The target is the bacterial CRISPR-associated endoribonuclease Cas2.

Target sequence: MRRSWHCKAQQLVDLLVAYDIADTQGSGAKRLRAVHDLCCGYGTRVQFSVFECRLTPARYATLTSELEAIIDTTRDCVHIYHFGRPLPECKTVLGTPSRRDVGDTWIL

Starting minibinder sequence: QSFIEELLDYQAKNNYDEKAIERGSNTVLRQFKGDKDELIRSTEKVIKSQKDEKIRRIGEKMLEFFRRQ

Predicted complex (target, then binder):
């Protein structure tokens, strides 16, 4: 990812965001919902807890800051994978693609 | 639009409070892993060129955070 010395126009980076929220039947239920809703504003859900995003470095910094404000850093986990090429060039989809409905999450 | 400009525009649009601005500033500082002085200079440059008072105020809070680190 390019950083501060690049005050020039930013380029988009393809990302995969995968999260695992603890205690989803208790205190984690609200956190899981909040993470899902946040990620819907940044990208497309491709699996239950996996989003594909295409973001500028500034949007990436914002996403990570907002995720840290939601998750319990001692119990929850978020992996973010950065791709040097567009995601369609780096993935294979087998079977039926997952639903891509915004808000179509039955976390409960 | 530069990194700092986009960041400040987003925070202004979403009405970030001071706590959220500080979290965002800390994230930026960690991700830069480099020259804090360059980050400060870039932020000063953006603040100086901004006409929107809300954006300037957020930028000034961010700058204050960077400087005390």
């Amino acid at each position: 990812m390019r950083r501060s010395w690049h005050c020039k126009a930013q380029q988009l980076v393809d990302l995969l965001v995968a999260y695992d929220i603890a205690d989803t039947q208790g205190s984690g239920a609200k956190r899981l919902r909040a993470v899902h809703d946040l990620c819907c504003g940044y990208g497309t859900r491709v699996q239950f807890s996996v989003f594909e995003c295409r973001l500028t470095p500034a949007r990436y910094a914002t996403l990570t800051s907002e995720l840290e404000a939601i998750i319990d850093t001692t119990r929850d986990c978020v992996h973010i994978y950065h791709f040097g090429r567009p995601l369609p060039e780096c993935k294979t989809v087998l079977g039926t693609p997952s639903r891509r409905d915004v808000g179509d999450t039955w976390i409960l | 639009q530069s990194f700092i400009e986009e960041l400040l525009d987003y925070q202004a649009k979403n009405n970030y409070d001071e706590k959220a601005i500080e979290r965002g500033s800390n994230t930026v500082l960690r991700q830069f892993k480099g020259d804090k002085d360059e980050l400060i200079r870039s932020t000063e440059k953006v603040i100086k060129s901004q006409k929107d008072e809300k954006i300037r105020r957020i930028g000034e809070k961010m700058l204050e955070f960077f400087r005390r680190q």

All structures and binding effects described here come from computation, not from experiment.

## Round 1: F3->Y + L7->A

The F3->Y + L7->A variant is predicted to bind far less strongly than the template, the best design so far and here the starting one. In the template, binder F3 rests against target Q10, P57, A58 and A61, while L7 grazes A58 and T62. The variant has no reliable pose. An added hydroxyl or a shortened leucine could each disturb this largely nonpolar patch.

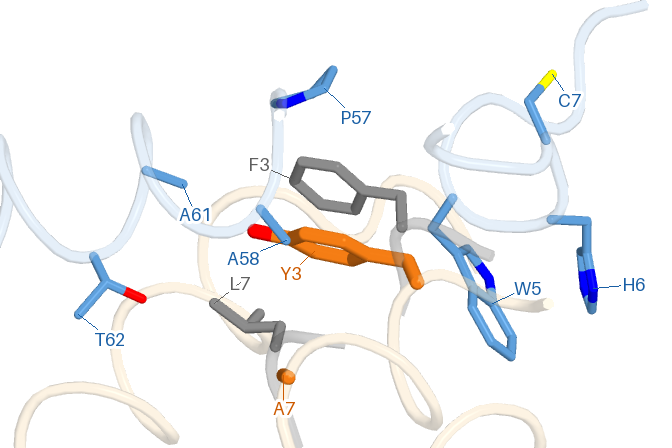
F3->Y + L7->A near target P57, A58, A61 and T62, with old side chains gray, new ones orange and target residues blue. Here and below, any dashes link polar atoms that lie close in one sampled model; the description keeps to bonds found in a majority of the models.

## Round 2: E6->Y + K33->Q + S42->A

Upon E6->Y + K33->Q + S42->A, the complex is expected to form far less readily. Again, no dependable pose emerges. Binder E6 originally hydrogen-bonds to target Q10 and T56, whereas K33 has no lasting contact and S42 only skims the target. Losing the glutamate is thus a plausible cause, though unproven.

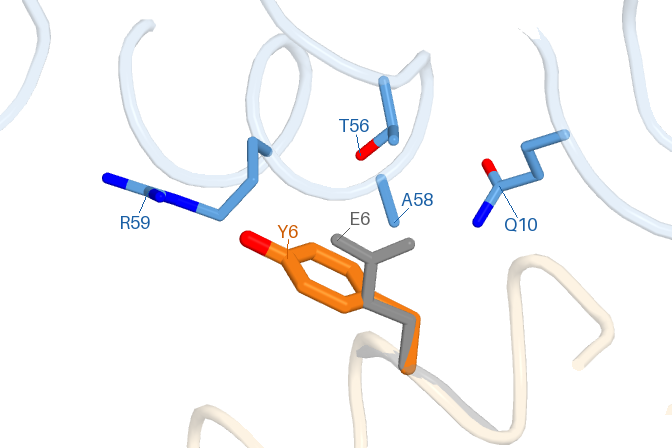
E6->Y, laid onto the earlier pose, beside target Q10, T56, A58 and R59.

## Round 3: N14->R + G24->L

With the template as the baseline, N14->R + G24->L raises predicted affinity. Binder loop residue N14 has no stable partner, but arginine forms a salt bridge with target E66. In the binder's second helix, L24 keeps the glycine's backbone hydrogen bond to target S65 and adds side-chain contact with A61 and S65. Binder Q11 also gains a hydrogen bond to target T62. Charge pairing and a better-filled interface may both help, and the two changes enter the template.

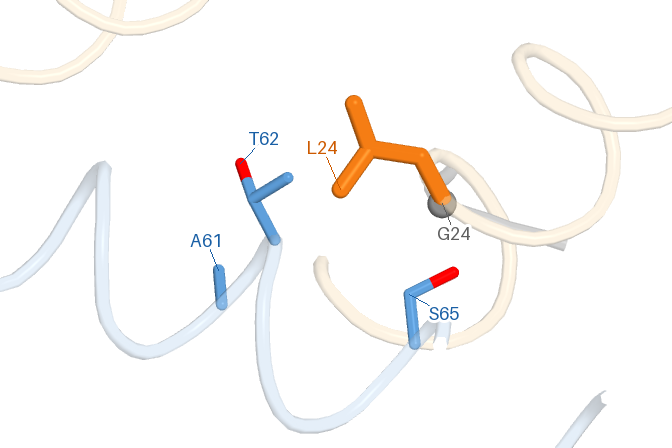
G24->L beside target A61, T62 and S65.

## Round 4: D35->Y

The D35->Y variant is modelled as binding more strongly than the template. The binder's loop aspartate makes no consistent contact. Tyrosine lies against target R2, W5 and K8, and hydrogen-bonds to R2 and the backbone of R3. Its ring probably suits the tryptophan and the long aliphatic stems of the basic residues, while its hydroxyl offers a polar partner. Y35 is carried forward.

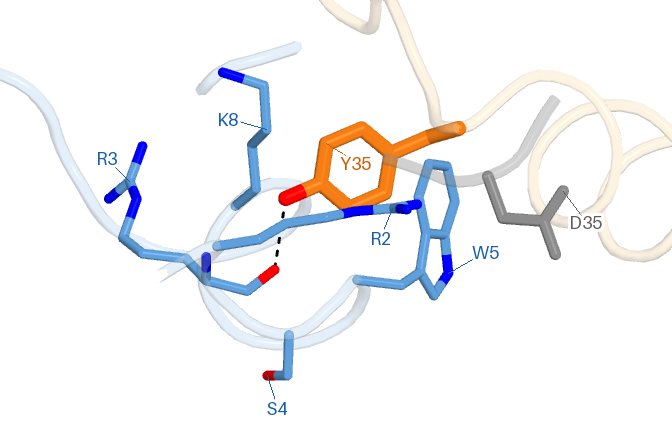
D35->Y, with the old binder laid onto the new pose, beside target R2, R3, W5 and K8.

## Round 5: L24->F + F32->L

Upon L24->F + F32->L, the complex is predicted to form much less readily. Binder F24 reaches target T62 but gives up the backbone bond to S65. Loop residue L32 keeps target W5 and K8 while trading A9 for P57, and binder E6 loses target T56. These shifts suggest a poorer fit, to which either change may contribute.

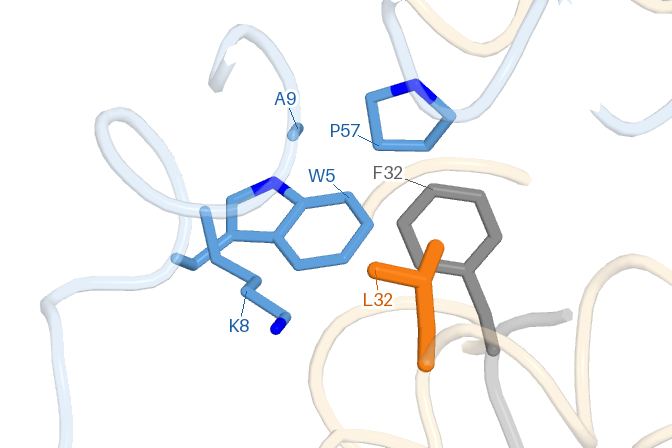
F32->L among target W5, K8, A9 and P57.

## Round 6: E6->K + L39->I

Relative to the template, E6->K + L39->I lowers computed affinity. Binder residue 39 touches target W5 as either isomer. K6, however, loses the glutamate's hydrogen bond to target T56 and only brushes T56 and A58. A positive charge may also be unwelcome near target R59.

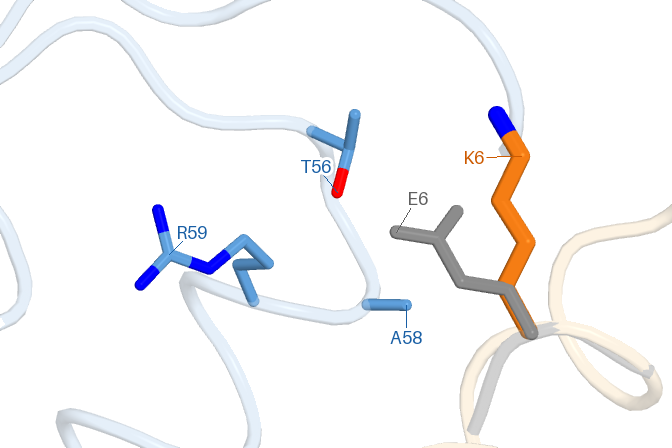
E6->K beside target T56, A58 and R59.

## Round 7: Q31->N + F32->I

The Q31->N + F32->I variant is expected to bind less strongly than the template. Binder Q31 hydrogen-bonds to the target backbone at P57 and A61 and leans on Y60 and A61. Asparagine, one methylene shorter, keeps none of this, presumably for lack of reach. I32 retains target W5 but loses K8 and A9, so both positions give up contact.

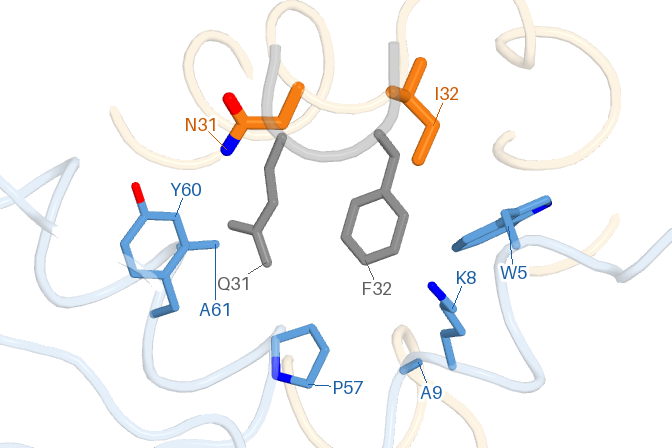
Q31->N + F32->I near target W5, K8, A9, P57, Y60 and A61.

## Round 8: E6->Q

Upon E6->Q, the modelled complex forms less readily. Glutamine is nearly the same size as glutamate, yet it loses the hydrogen bond to target T56 and sits only loosely against Q10, T56 and A58. This single change suggests that the binder's carboxylate itself matters, consistent with the tyrosine and lysine variants.

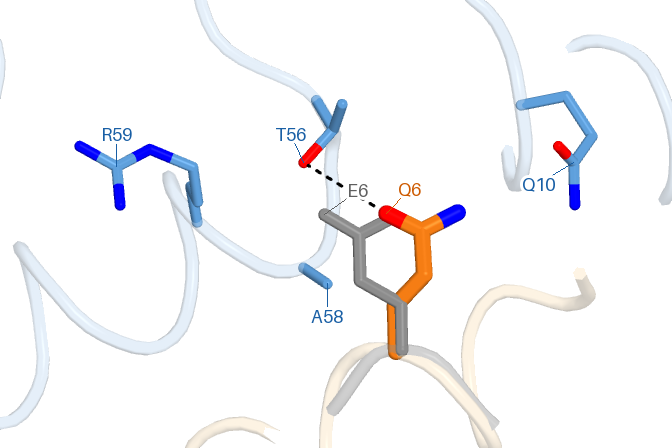
E6->Q beside target Q10, T56, A58 and R59.

## Round 9: R14->K + F32->W + Y35->Q

Against the template, R14->K + F32->W + Y35->Q reduces predicted affinity. Binder K14 preserves the salt bridge to target E66, and W32 keeps W5 and K8 but loses A9. Q35 merely grazes target W5, forfeiting the tyrosine's hydrogen bonds and broad contact. That is the most conspicuous loss, although it is not isolated here.

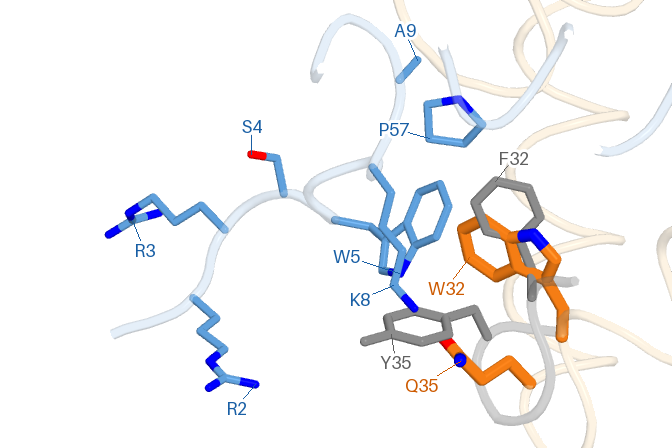
Y35->Q + F32->W near target R2, R3, W5, K8 and A9.

## Round 10: Q31->V

The Q31->V variant is computed to bind less strongly than the template. Valine still meets target Y60, and the binder backbone still bonds to K8. Without the amide, however, the hydrogen bonds to the target backbone at P57 and A61 disappear. Nonpolar contact alone apparently cannot replace them.

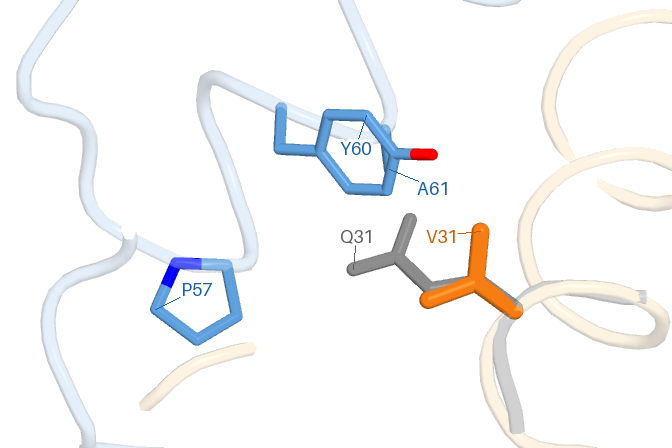
Q31->V beside target P57, Y60 and A61.

## Round 11: Q31->S + Y35->I

Upon Q31->S + Y35->I, the complex is expected to form far less readily. Binder S31 has no persistent contact, and I35 retains only target W5. Neighboring binder F32 also loses target K8 and A9. Removing two hydrogen-bonding side chains together seems to loosen this whole stretch.

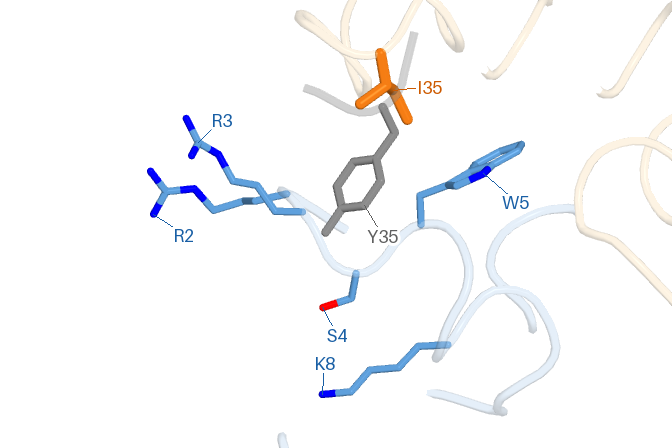
Y35->I beside target R2, R3, W5 and K8.

## Round 12: S42->E

With the template as the baseline, S42->E leaves predicted affinity about the same. In the binder's third helix, the longer glutamate turns a glancing contact with target W5 into a fuller one. This brings no evident benefit, and the template keeps serine.

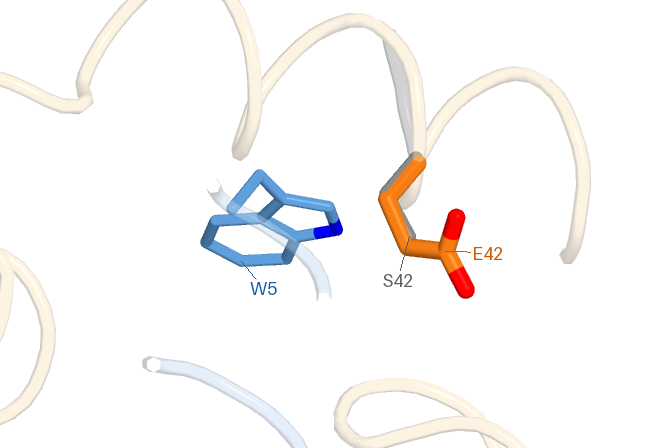
S42->E beside target W5.

## Round 13: F3->Y + T27->S + Q31->W

The F3->Y + T27->S + Q31->W variant is predicted to bind less strongly than the template. Binder Y3 loses target A61, and S27 trades a hydrogen bond to E68 for one to T64. W31 spreads over target K8, V13, P57 and Y60 and bonds to the K8 backbone, but lacks the glutamine's bonds to P57 and A61. Added bulk does not appear to compensate. Because Y3 permits a pose here, L7->A may have mattered in round 1, although the template differs.

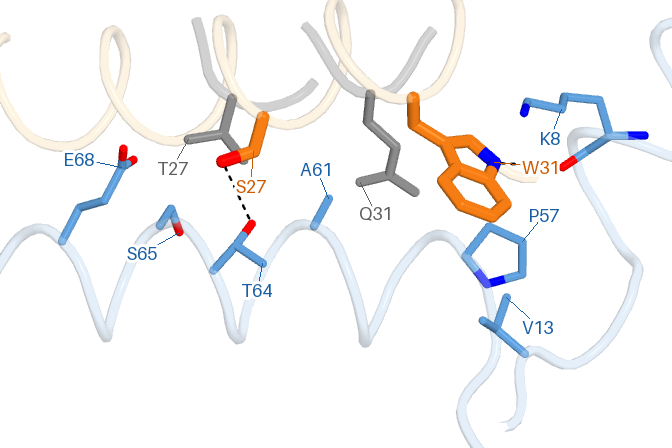
Q31->W + T27->S near target K8, V13, P57, T64 and E68.

## Round 14: Y10->L + S42->E + K45->E

Upon Y10->L + S42->E + K45->E, the modelled complex forms more readily. In the binder's first helix, Y10 rests on target T62, whereas the smaller leucine settles against A58 and R59. Binder E42 now hydrogen-bonds to target W5, and residue 45 stays out of contact. Since S42->E alone is about neutral, the gain may reflect the leucine's fit, added negative charge toward the target's basic N-terminal segment, or the combination. All three changes enter the template.

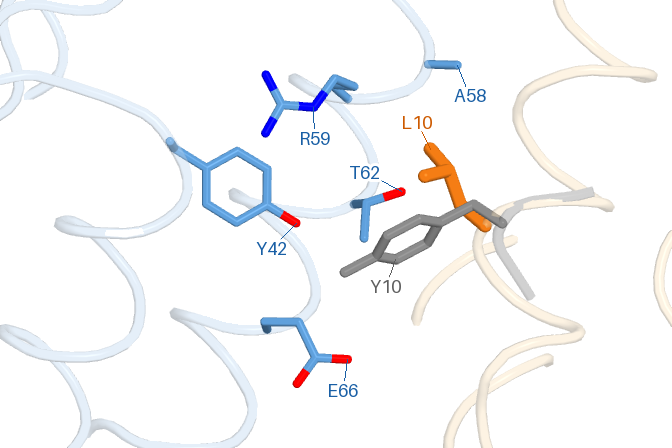
Y10->L beside target A58, R59 and T62.

## Round 15: S2->P + R23->K + L24->Y

Relative to the template, S2->P + R23->K + L24->Y sharply lowers computed affinity. Binder residue 2 only skims target Q10 in either form. K23 loses the arginine's hydrogen bonds to target S65 and its contact with A69. Y24 bonds to target T62, displacing binder Q11 from that role, and loses A61 and the backbone bond to S65. As in round 5, an aromatic ring may be too large here, though neither round tests it alone.

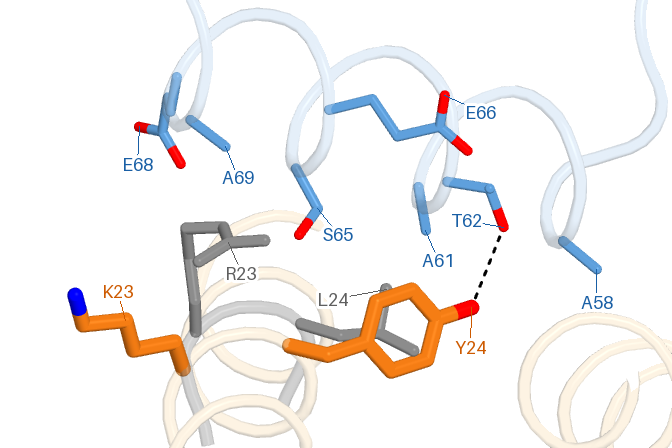
L24->Y + R23->K near target A61, T62, S65 and A69.

## Round 16: R14->K + E38->M

The R14->K + E38->M variant is expected to bind less strongly than the template. Binder K14 again pairs with target E66. M38 stays against target W5 but cannot form the glutamate's salt bridge with R2, and the backbone bond from binder G34 to R2 also disappears. A weaker hold on R2 is a likely explanation, although a cost from lysine cannot be excluded.

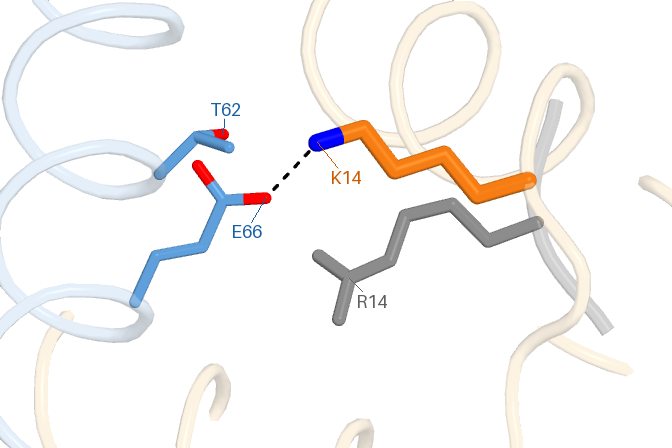
R14->K beside target T62 and E66.

## The final design

The best design comes from round 14 and carries Y10->L + N14->R + G24->L + D35->Y + S42->E + K45->E. It is predicted to bind far more strongly than the starting design, with a confidently modelled interface.

Final sequence: QSFIEELLDLQAKRNYDEKAIERLSNTVLRQFKGYKDELIRETEEVIKSQKDEKIRRIGEKMLEFFRRQ

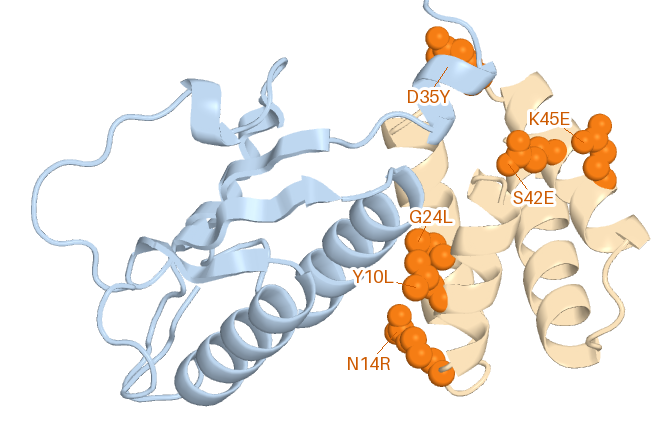
The final complex, with the target pale blue, the binder pale orange and side chains that differ from the start as orange spheres.

## What the target asks of a binder

Along the target helix from P57 to A69, the predictions favor nonpolar binder residues F3, L7, L10 and L24, interspersed with specific polar ones. Single changes support glutamate at binder position 6, bonding to target T56, and glutamine at 31, reaching the target backbone. Binder R14 and R30 pair with target E66 and E68, while Q11, R23 and T27 supply further hydrogen bonds.

At the target's N-terminal segment, the predictions favor binder F32 and especially Y35 against W5 and K8, with E38 pairing with R2. They disfavor replacing E6 or Q31 and, on evidence from combined changes only, placing an aromatic ring at 24, substituting F32, or removing Y35, R23 or E38.